Substitutions in a minibinder against 2-iminobutanoate/2-iminopropanoate deaminase

The target is 2-iminobutanoate/2-iminopropanoate deaminase.

Target sequence: MSRENISSGSTWEPIIGYSRAVKVGNQVFVSGTTGTGTDGRLVGPNDPEAQTLQALDNLEQALKRAGAELTHVVRTRIFVTQIDQWEKVARAHGKYFGEIRPATTLVEVKRLIDPEMLVEIEADAIILPA

Starting binder sequence: QPFHSEGPFGFLEAAFRDLYEEIKAKDGKDMEKLVRAFMKKHKIDDPIIFERMKAVLRKLLAQ

Computed backbone of the complex, before any changes:
């Protein structure tokens, strides 16, 4: 029914024309999320596990802005630049989603938008009625 | 926070903050010249993006 564009306040949202998340009824679609720390700097240079953990923390905060939580996540898509490091990324994902078990894709991409970024994660959530 | 993003374009936020601070130090003067230089450096050539960057910067300067 209703649609909400959820903003993080990023200056590039209105410039590029994207939202941090889009909520349509009880469905939440969270844009690609990286391991940027609270100080605005990428965490863990050359450390895909640390970047994944931070990206998942950031994803959780975006879900909360949309009125959702990790238990609502039904889909994760994980884009990495170093597929040989998959176990480190997957284990970090499992720390957050081990009980929730969303439908998941983990694939290698040639590049992410910044060469230091090793992982980017997007998620879809469905909020259940209270 | 206007210059912090964990989303898909976070890498540009620091550079864009520096652009804003330079324009602010000049009391808004040379905005178009500085925005075009930023766009050239980052290989951005869309006139719609040019207008949107200026609109965002004007809004930030008004705060």
């Amino acid at each position: 029914m209703s649609r909400e564009n959820i903003s993080s306040g990023s200056t590039w949202e209105p410039i590029i024309g994207y939202s941090r998340a889009v909520k349509v009824g009880n469905q939440v679609f969270v844009s690609g999320t990286t391991g940027t720390g609270t100080d605005g700097r990428l965490v863990g240079p050359n450390d895909p596990e640390a970047q994944t953990l931070q990206a998942l923390d950031n994803l959780e905060q975006a879900l909360k802005r949309a009125g959702a939580e990790l238990t609502h996540v039904v889909r994760t898509r994980i884009f990495v630049t170093q597929i040989d490091q998959w176990e480190k990324v997957a284990r970090a994902h499992g720390k957050y989603f081990g009980e929730i078990r969303p439908a998941t894709t983990l694939v290698e991409v040639k590049r992410l938008i910044d060469p230091e970024m090793l992982v980017e994660i997007e998620a879809d959530a469905i909020i259940l009625p209270a | 926070q206007p210059f912090h993003s964990e989303g898909p374009f976070g890498f540009l936020e620091a550079a864009f903050r520096d652009l804003y601070e330079e324009i602010k130090a000049k009391d808004g003067k040379d905005m178009e010249k500085l925005v075009r230089a930023f766009m050239k450096k980052h290989k951005i050539d869309d006139p719609i993006i040019f207008e949107r960057m200026k609109a965002v910067l004007r809004k930030l300067l008004a705060q």

All structures here are models, and every effect on binding is predicted from them rather than measured.

Trial 1. Arg52, in the binder's third helix, rests against target Ile15 and hydrogen bonds to its backbone. What does R52K do?

Prediction: The substitution is disfavored by the calculation, so the starting design remains the current lead. Lys52 still touches Ile15, but the hydrogen bond is gone, as are those between binder Pro2 and target Thr11. Since the charge is unchanged, arginine's reach and bonding geometry probably matter.

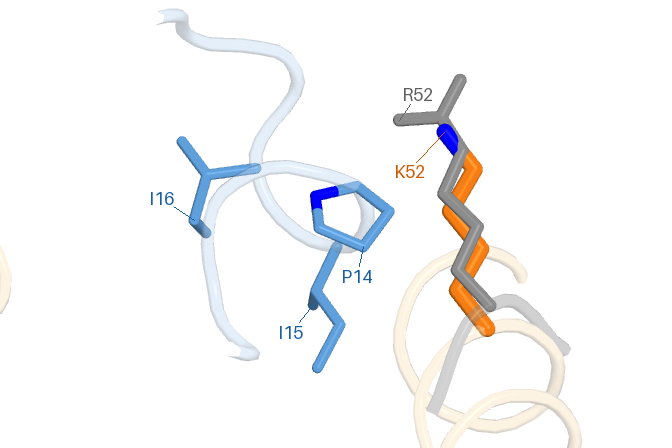
R52K beside target Pro14, Ile15 and Ile16, with the old side chain gray, the new one orange and target residues blue. Each close-up shows one of several predicted models, with close polar atoms joined by dashes; the text goes by what most predictions agree on, which may be fewer bonds.

Trial 2. Binder loop residue Phe9 sits among target Trp12, Ile16, Tyr18 and Ile113. How does F9Y fare?

Prediction: It underperforms in silico. Tyr9 keeps the same neighbors, while the loop loses hydrogen bonds to target Thr11 and Thr34. This largely nonpolar site may have little room for an added hydroxyl.

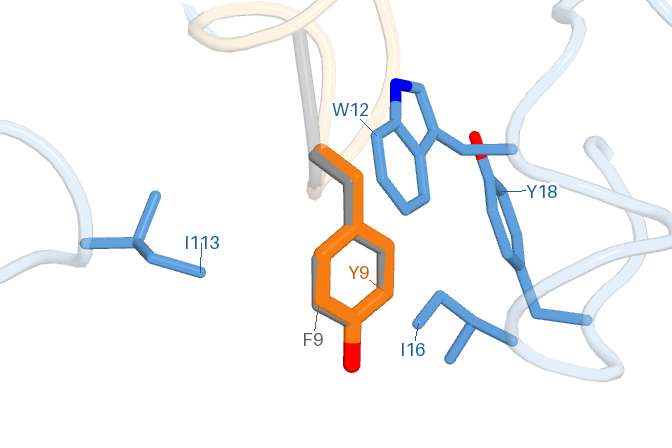
F9Y among target Trp12, Ile16, Tyr18 and Ile113.

Trial 3. Ser5, in the same binder loop, only grazes target Ser10, Tyr18 and Thr36. What follows from S5I?

Prediction: Predicted affinity falls. Ile5 meets target Thr36, Thr38 and Gly40, but binder Pro2 and Glu6 lose their backbone pairing with the target. A side chain that branches next to the backbone may suit this loop poorly.

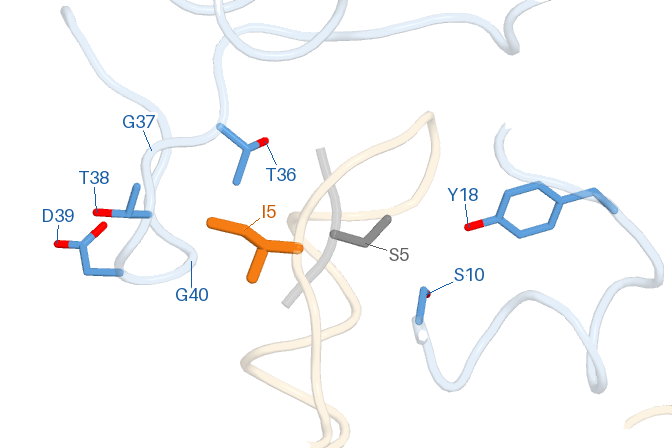
S5I with target Ser10, Tyr18 and Thr36 through Gly40.

Trial 4. The binder's loop lays Phe3 against target Thr11. What is the effect of F3I?

Prediction: The change is predicted to be damaging. Ile3 finds no lasting contact, and binder Pro2 loses its hydrogen bonds to Thr11. The aromatic ring may help position the start of the chain.

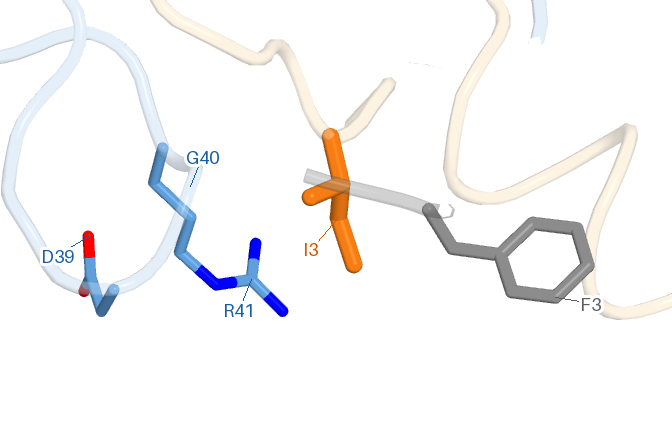
F3I near target Asp39, Gly40 and Arg41, with the old binder overlaid on the new pose.

Trial 5. Binder loop residue His4 touches target Thr38. How does H4N compare with the current lead?

Prediction: Predicted affinity is about the same, and the substitution is not kept. Asn4 lies against target Ser8 and Gly9 instead. Binder Phe3 gains a backbone hydrogen bond to Gly9, perhaps offsetting those lost at binder Pro2 and Glu6.

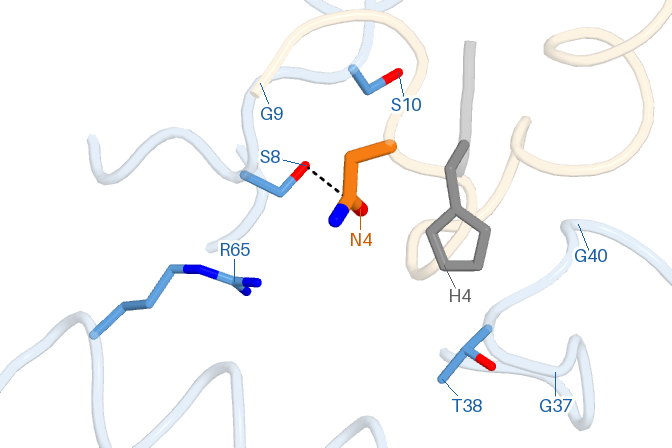
H4N with target Ser8, Gly9, Thr38 and nearby residues.

Trial 6. Binder Ser5 has only glancing contact with target Ser10, Tyr18 and Thr36. What happens with S5Y?

Prediction: Tyrosine is predicted to be tolerated, leaving the current lead unchanged. It reaches target Thr38, Asp39 and Gly40, and binder His4 gains a hydrogen bond to the backbone of target Ser8. These gains may compensate for losing the same backbone pairing as S5I. Size alone seems not to explain isoleucine's result.

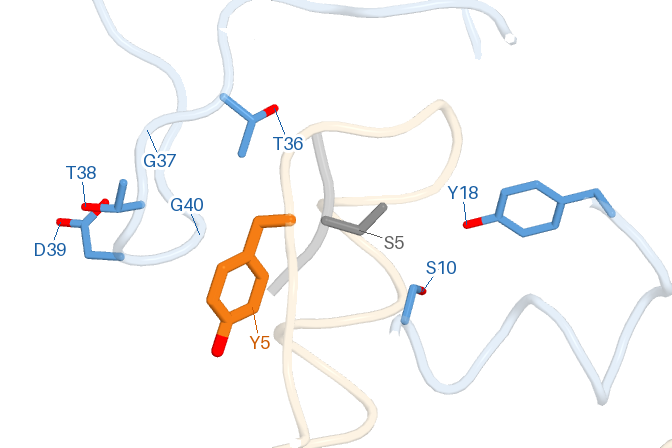
S5Y with target Ser10, Tyr18 and Thr36 through Gly40.

Trial 7. Val56, in the binder's third helix, nestles against target Thr11, Pro14 and Ile15. What does V56S do?

Prediction: The variant underperforms in silico. Ser56 retains only Ile15 as a partner, and is probably too small and polar to cover this nonpolar part of the target helix.

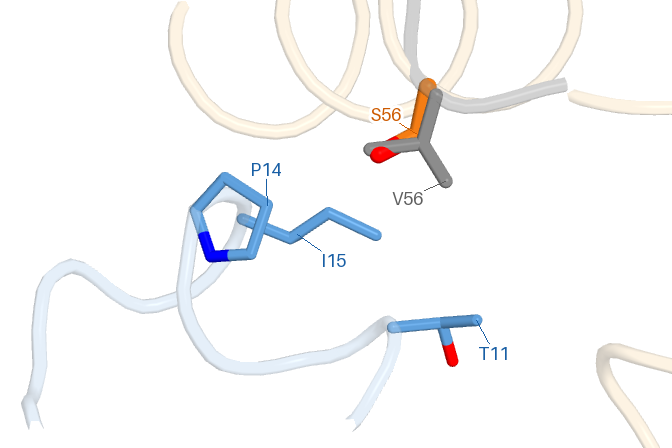
V56S beside target Thr11, Pro14 and Ile15.

Trial 8. Binder loop residue Glu6 forms a salt bridge with target Arg20, touches Thr33 and Asn58, and hydrogen bonds through its backbone to Thr34. How does E6A fare?

Prediction: Predicted affinity holds about level, and alanine is not adopted. Ala6 loses the salt bridge but still touches Asn58 and pairs with the Thr34 backbone. The salt bridge therefore appears dispensable in this design.

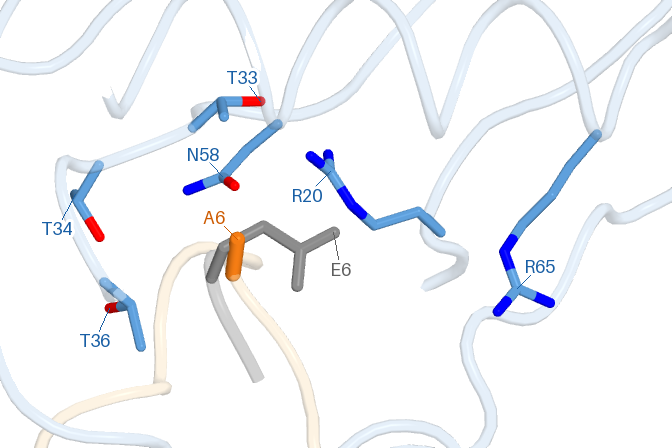
E6A with target Arg20, Thr33, Thr34, Thr36, Asn58 and Arg65.

Trial 9. The ring of binder Phe9 contacts target Trp12, Ile16, Tyr18 and Ile113. What comes of F9M?

Prediction: F9M outperforms the starting design in silico and becomes the current lead. Met9 contacts Trp12, Ile16 and Tyr18, and the backbone of binder Leu12 gains a hydrogen bond to Trp12, although binder Phe3 and Glu13 lose contacts with target Thr11. A flexible nonpolar chain may fit here more easily than the rigid ring of phenylalanine or tyrosine.

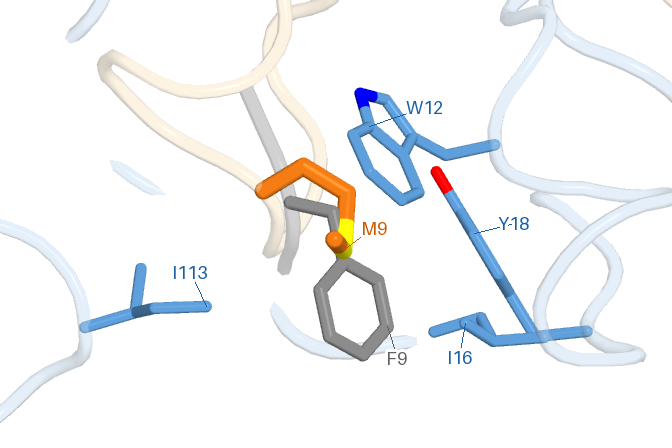
F9M among target Trp12, Ile16, Tyr18 and Ile113.

Trial 10. Phe38, in the binder's second helix, leans on target Trp12. What does F38R do to the current lead?

Prediction: Predicted affinity falls sharply. Arg38 has no stable contact with the target, and the binder loop loses backbone hydrogen bonds to target Thr11 and Thr34. A charged side chain likely disrupts the hydrophobic cluster around Trp12.

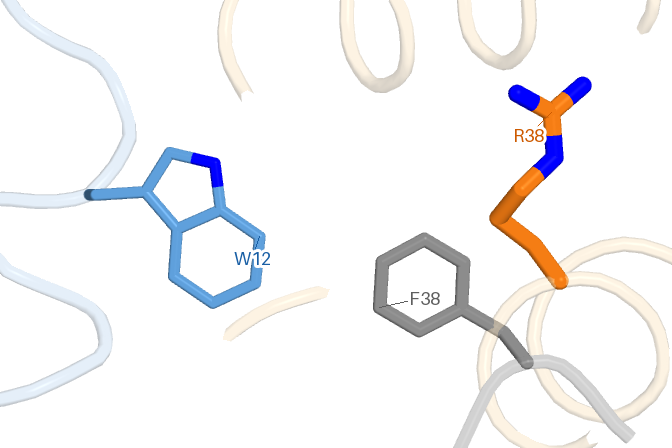
F38R beside target Trp12.

Trial 11. In the current lead, binder His4 touches target Thr38 and Gly40 and hydrogen bonds to the backbones of Gly37 and Gly40. What is the effect of H4E?

Prediction: The calculation disfavors it. Glu4 gives up those bonds and moves to target Ser8 and Gly9, while binder Leu12 loses its hydrogen bond to target Trp12. Asparagine makes a similar move without penalty, so the negative charge may be responsible, though that trial uses the starting design.

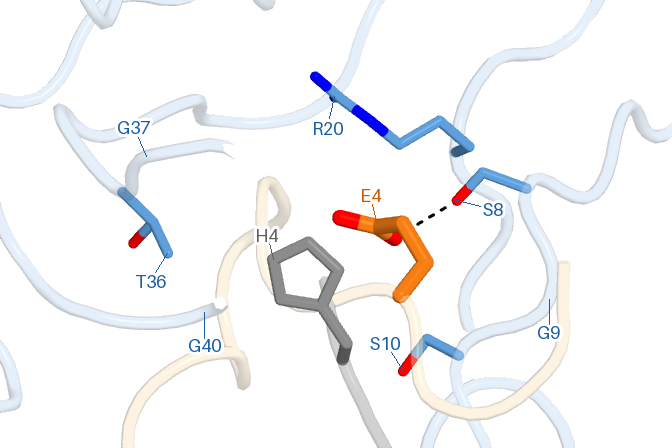
H4E with target Ser8, Gly9, Gly37, Gly40 and nearby residues.

Trial 12. Glu13, in the binder's first helix, hydrogen bonds to target Ser10 and lies against Trp12. How does E13W fare?

Prediction: It is predicted to be severely damaging. The binder cannot be placed reliably on the target, so its new contacts are unknown. Possibly the bulky indole does not fit where glutamate makes a polar contact.

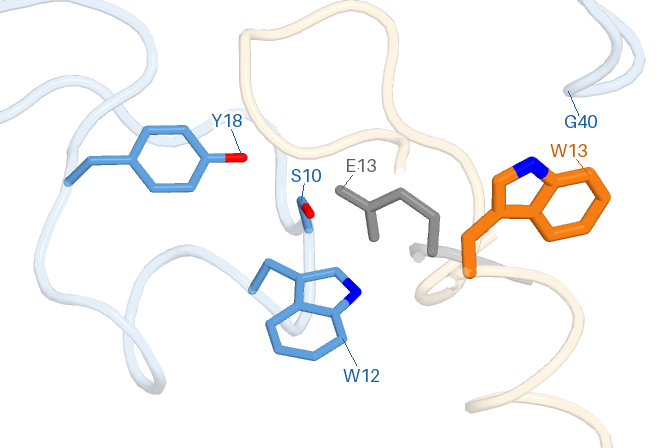
E13W with target Ser10, Trp12, Tyr18 and Gly40.

Trial 13. Near the binder's N terminus, Pro2 shares a backbone hydrogen bond with target Thr11. What follows from P2H?

Prediction: Predicted affinity falls. His2 makes no consistent contact, and the rest of the interface is unchanged. Proline's constrained ring may hold the backbone in a shape suited to meeting Thr11.

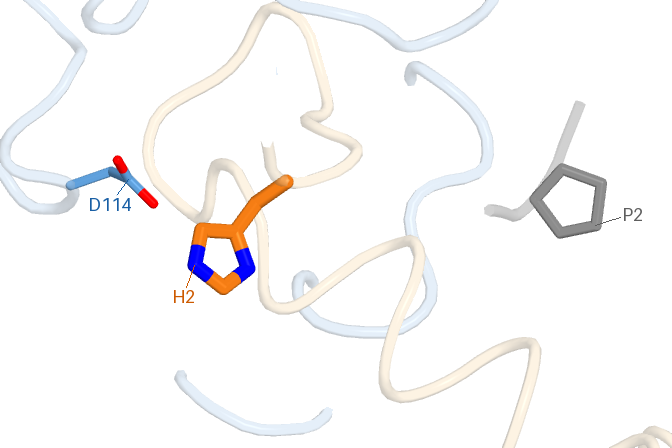
P2H near target Asp114, with the old binder overlaid on the new pose.

Trial 14. Leu12, in the binder's first helix, presses against target Trp12 and hydrogen bonds to it through its own backbone. What does L12V do?

Prediction: Valine underperforms in silico. It still touches Trp12 but loses the hydrogen bond, while binder Glu13 regains one to target Thr11. Shorter and less suited to helices, valine may shift the local backbone.

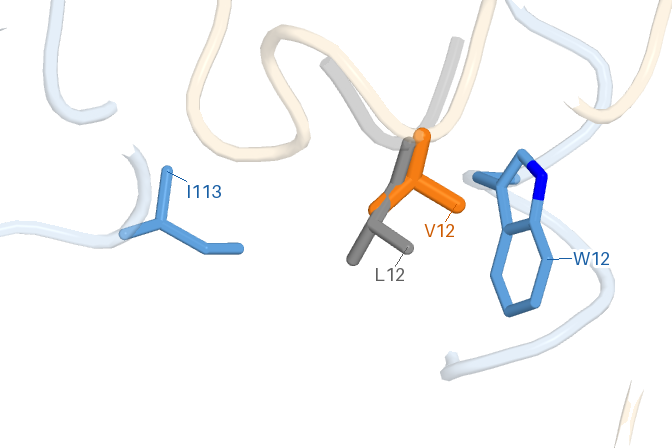
L12V beside target Trp12 and Ile113.

Trial 15. Binder Glu6 now forms salt bridges with target Arg20 and Arg65, touches Asn58 and bonds through its backbone to Thr34. How does E6Y compare?

Prediction: This substitution is predicted to be damaging. Tyr6 keeps Asn58 and the backbone pairing with Thr34, but loses the salt bridges. Since alanine is tolerated in the starting design, the ring's bulk may matter more than the missing charge.

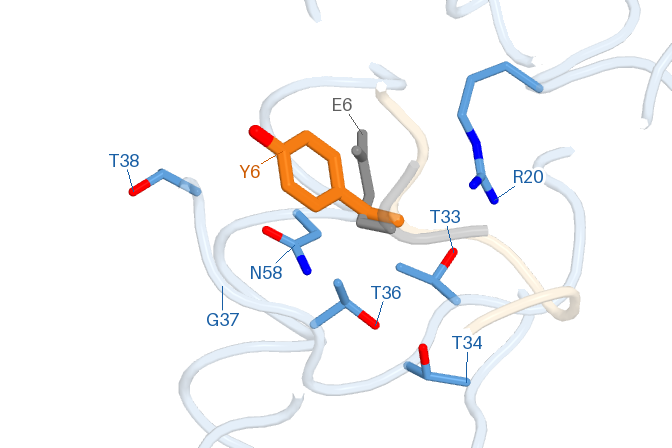
E6Y with target Arg20, Thr34, Asn58 and nearby residues.

Trial 16. What happens when E6R reverses the charge of binder Glu6, which contacts target Arg20, Thr34, Asn58 and Arg65?

Prediction: Arginine is disfavored by the calculation. Arg6 retains Asn58 and the Thr34 backbone pairing, reaches target Thr36 and Thr38, and hydrogen bonds to Gln61, but the salt bridges disappear. Large replacements seem to fit poorly here, and the target's arginines may also repel this one.

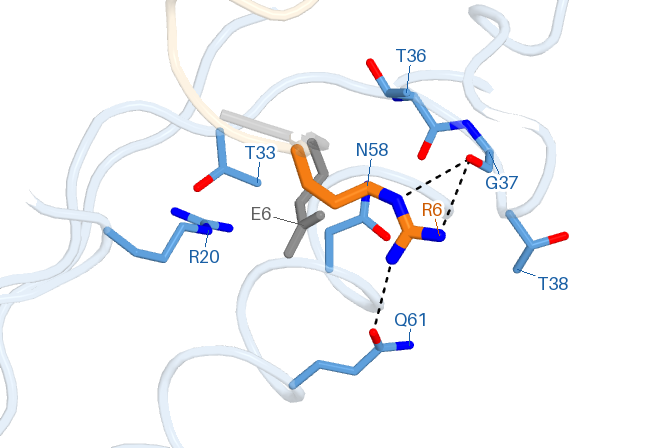
E6R with target Arg20, Thr36, Thr38, Asn58, Gln61 and nearby residues.

Trial 17. Phe11, in the binder's first helix, rests on target Ile113 and Asp114. What is the effect of F11N?

Prediction: Predicted affinity rises, and the substitution is kept. Asn11 leaves Ile113 but stays against Asp114, to which its backbone now forms a hydrogen bond. A smaller polar residue probably suits this acidic neighbor and lets the backbone approach.

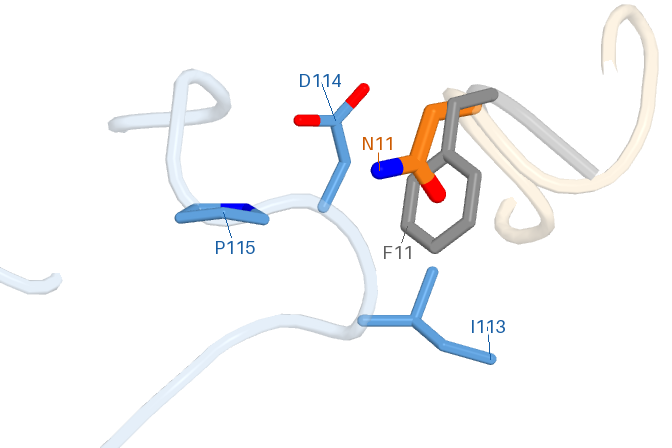
F11N beside target Ile113, Asp114 and Pro115.

The best design overall carries F9M and F11N. It far outperforms the starting binder in silico, and its interface is modelled with confidence.

Final binder sequence: QPFHSEGPMGNLEAAFRDLYEEIKAKDGKDMEKLVRAFMKKHKIDDPIIFERMKAVLRKLLAQ

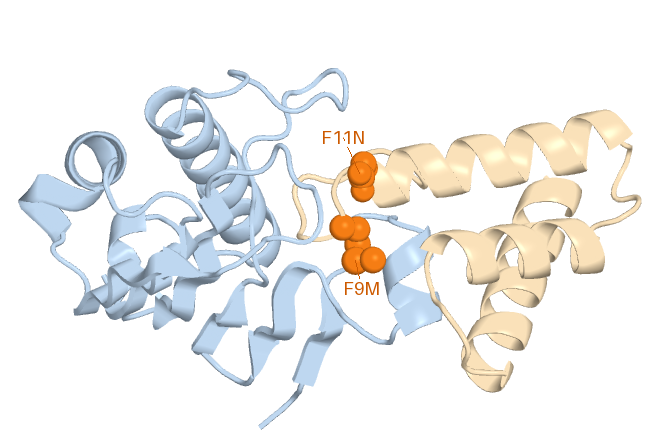
The whole final complex, with the target pale blue, the binder pale orange and the side chains changed by F9M and F11N as orange spheres.

The predictions favor a binder that covers target Trp12, Pro14, Ile15, Ile16 and Tyr18 with nonpolar side chains. On the binder, that means flexible Met9 in preference to an aromatic ring, along with Leu12, Phe38 and Val56. Binder Pro8, Phe16 and Met53 also line this surface but are untested.

Around that patch, the calculation favors specific hydrogen bonds: binder Arg52 to the target Ile15 backbone, binder Glu13 to target Ser10, and the backbone of small, polar binder Asn11 to target Asp114. The binder loop pairs its backbone with target Thr11 and Thr34, favoring proline at position 2 and glutamate at position 6. In the starting design, this loop prefers Phe3 to isoleucine and tolerates Asn4, Tyr5 or Ala6.

The predictions argue most strongly against arginine at binder position 38 and tryptophan at 13. They also disfavor shortening the side chain at 12, 52 or 56, glutamate at 4, isoleucine at 5 and large replacements at 6, even where these create new contacts.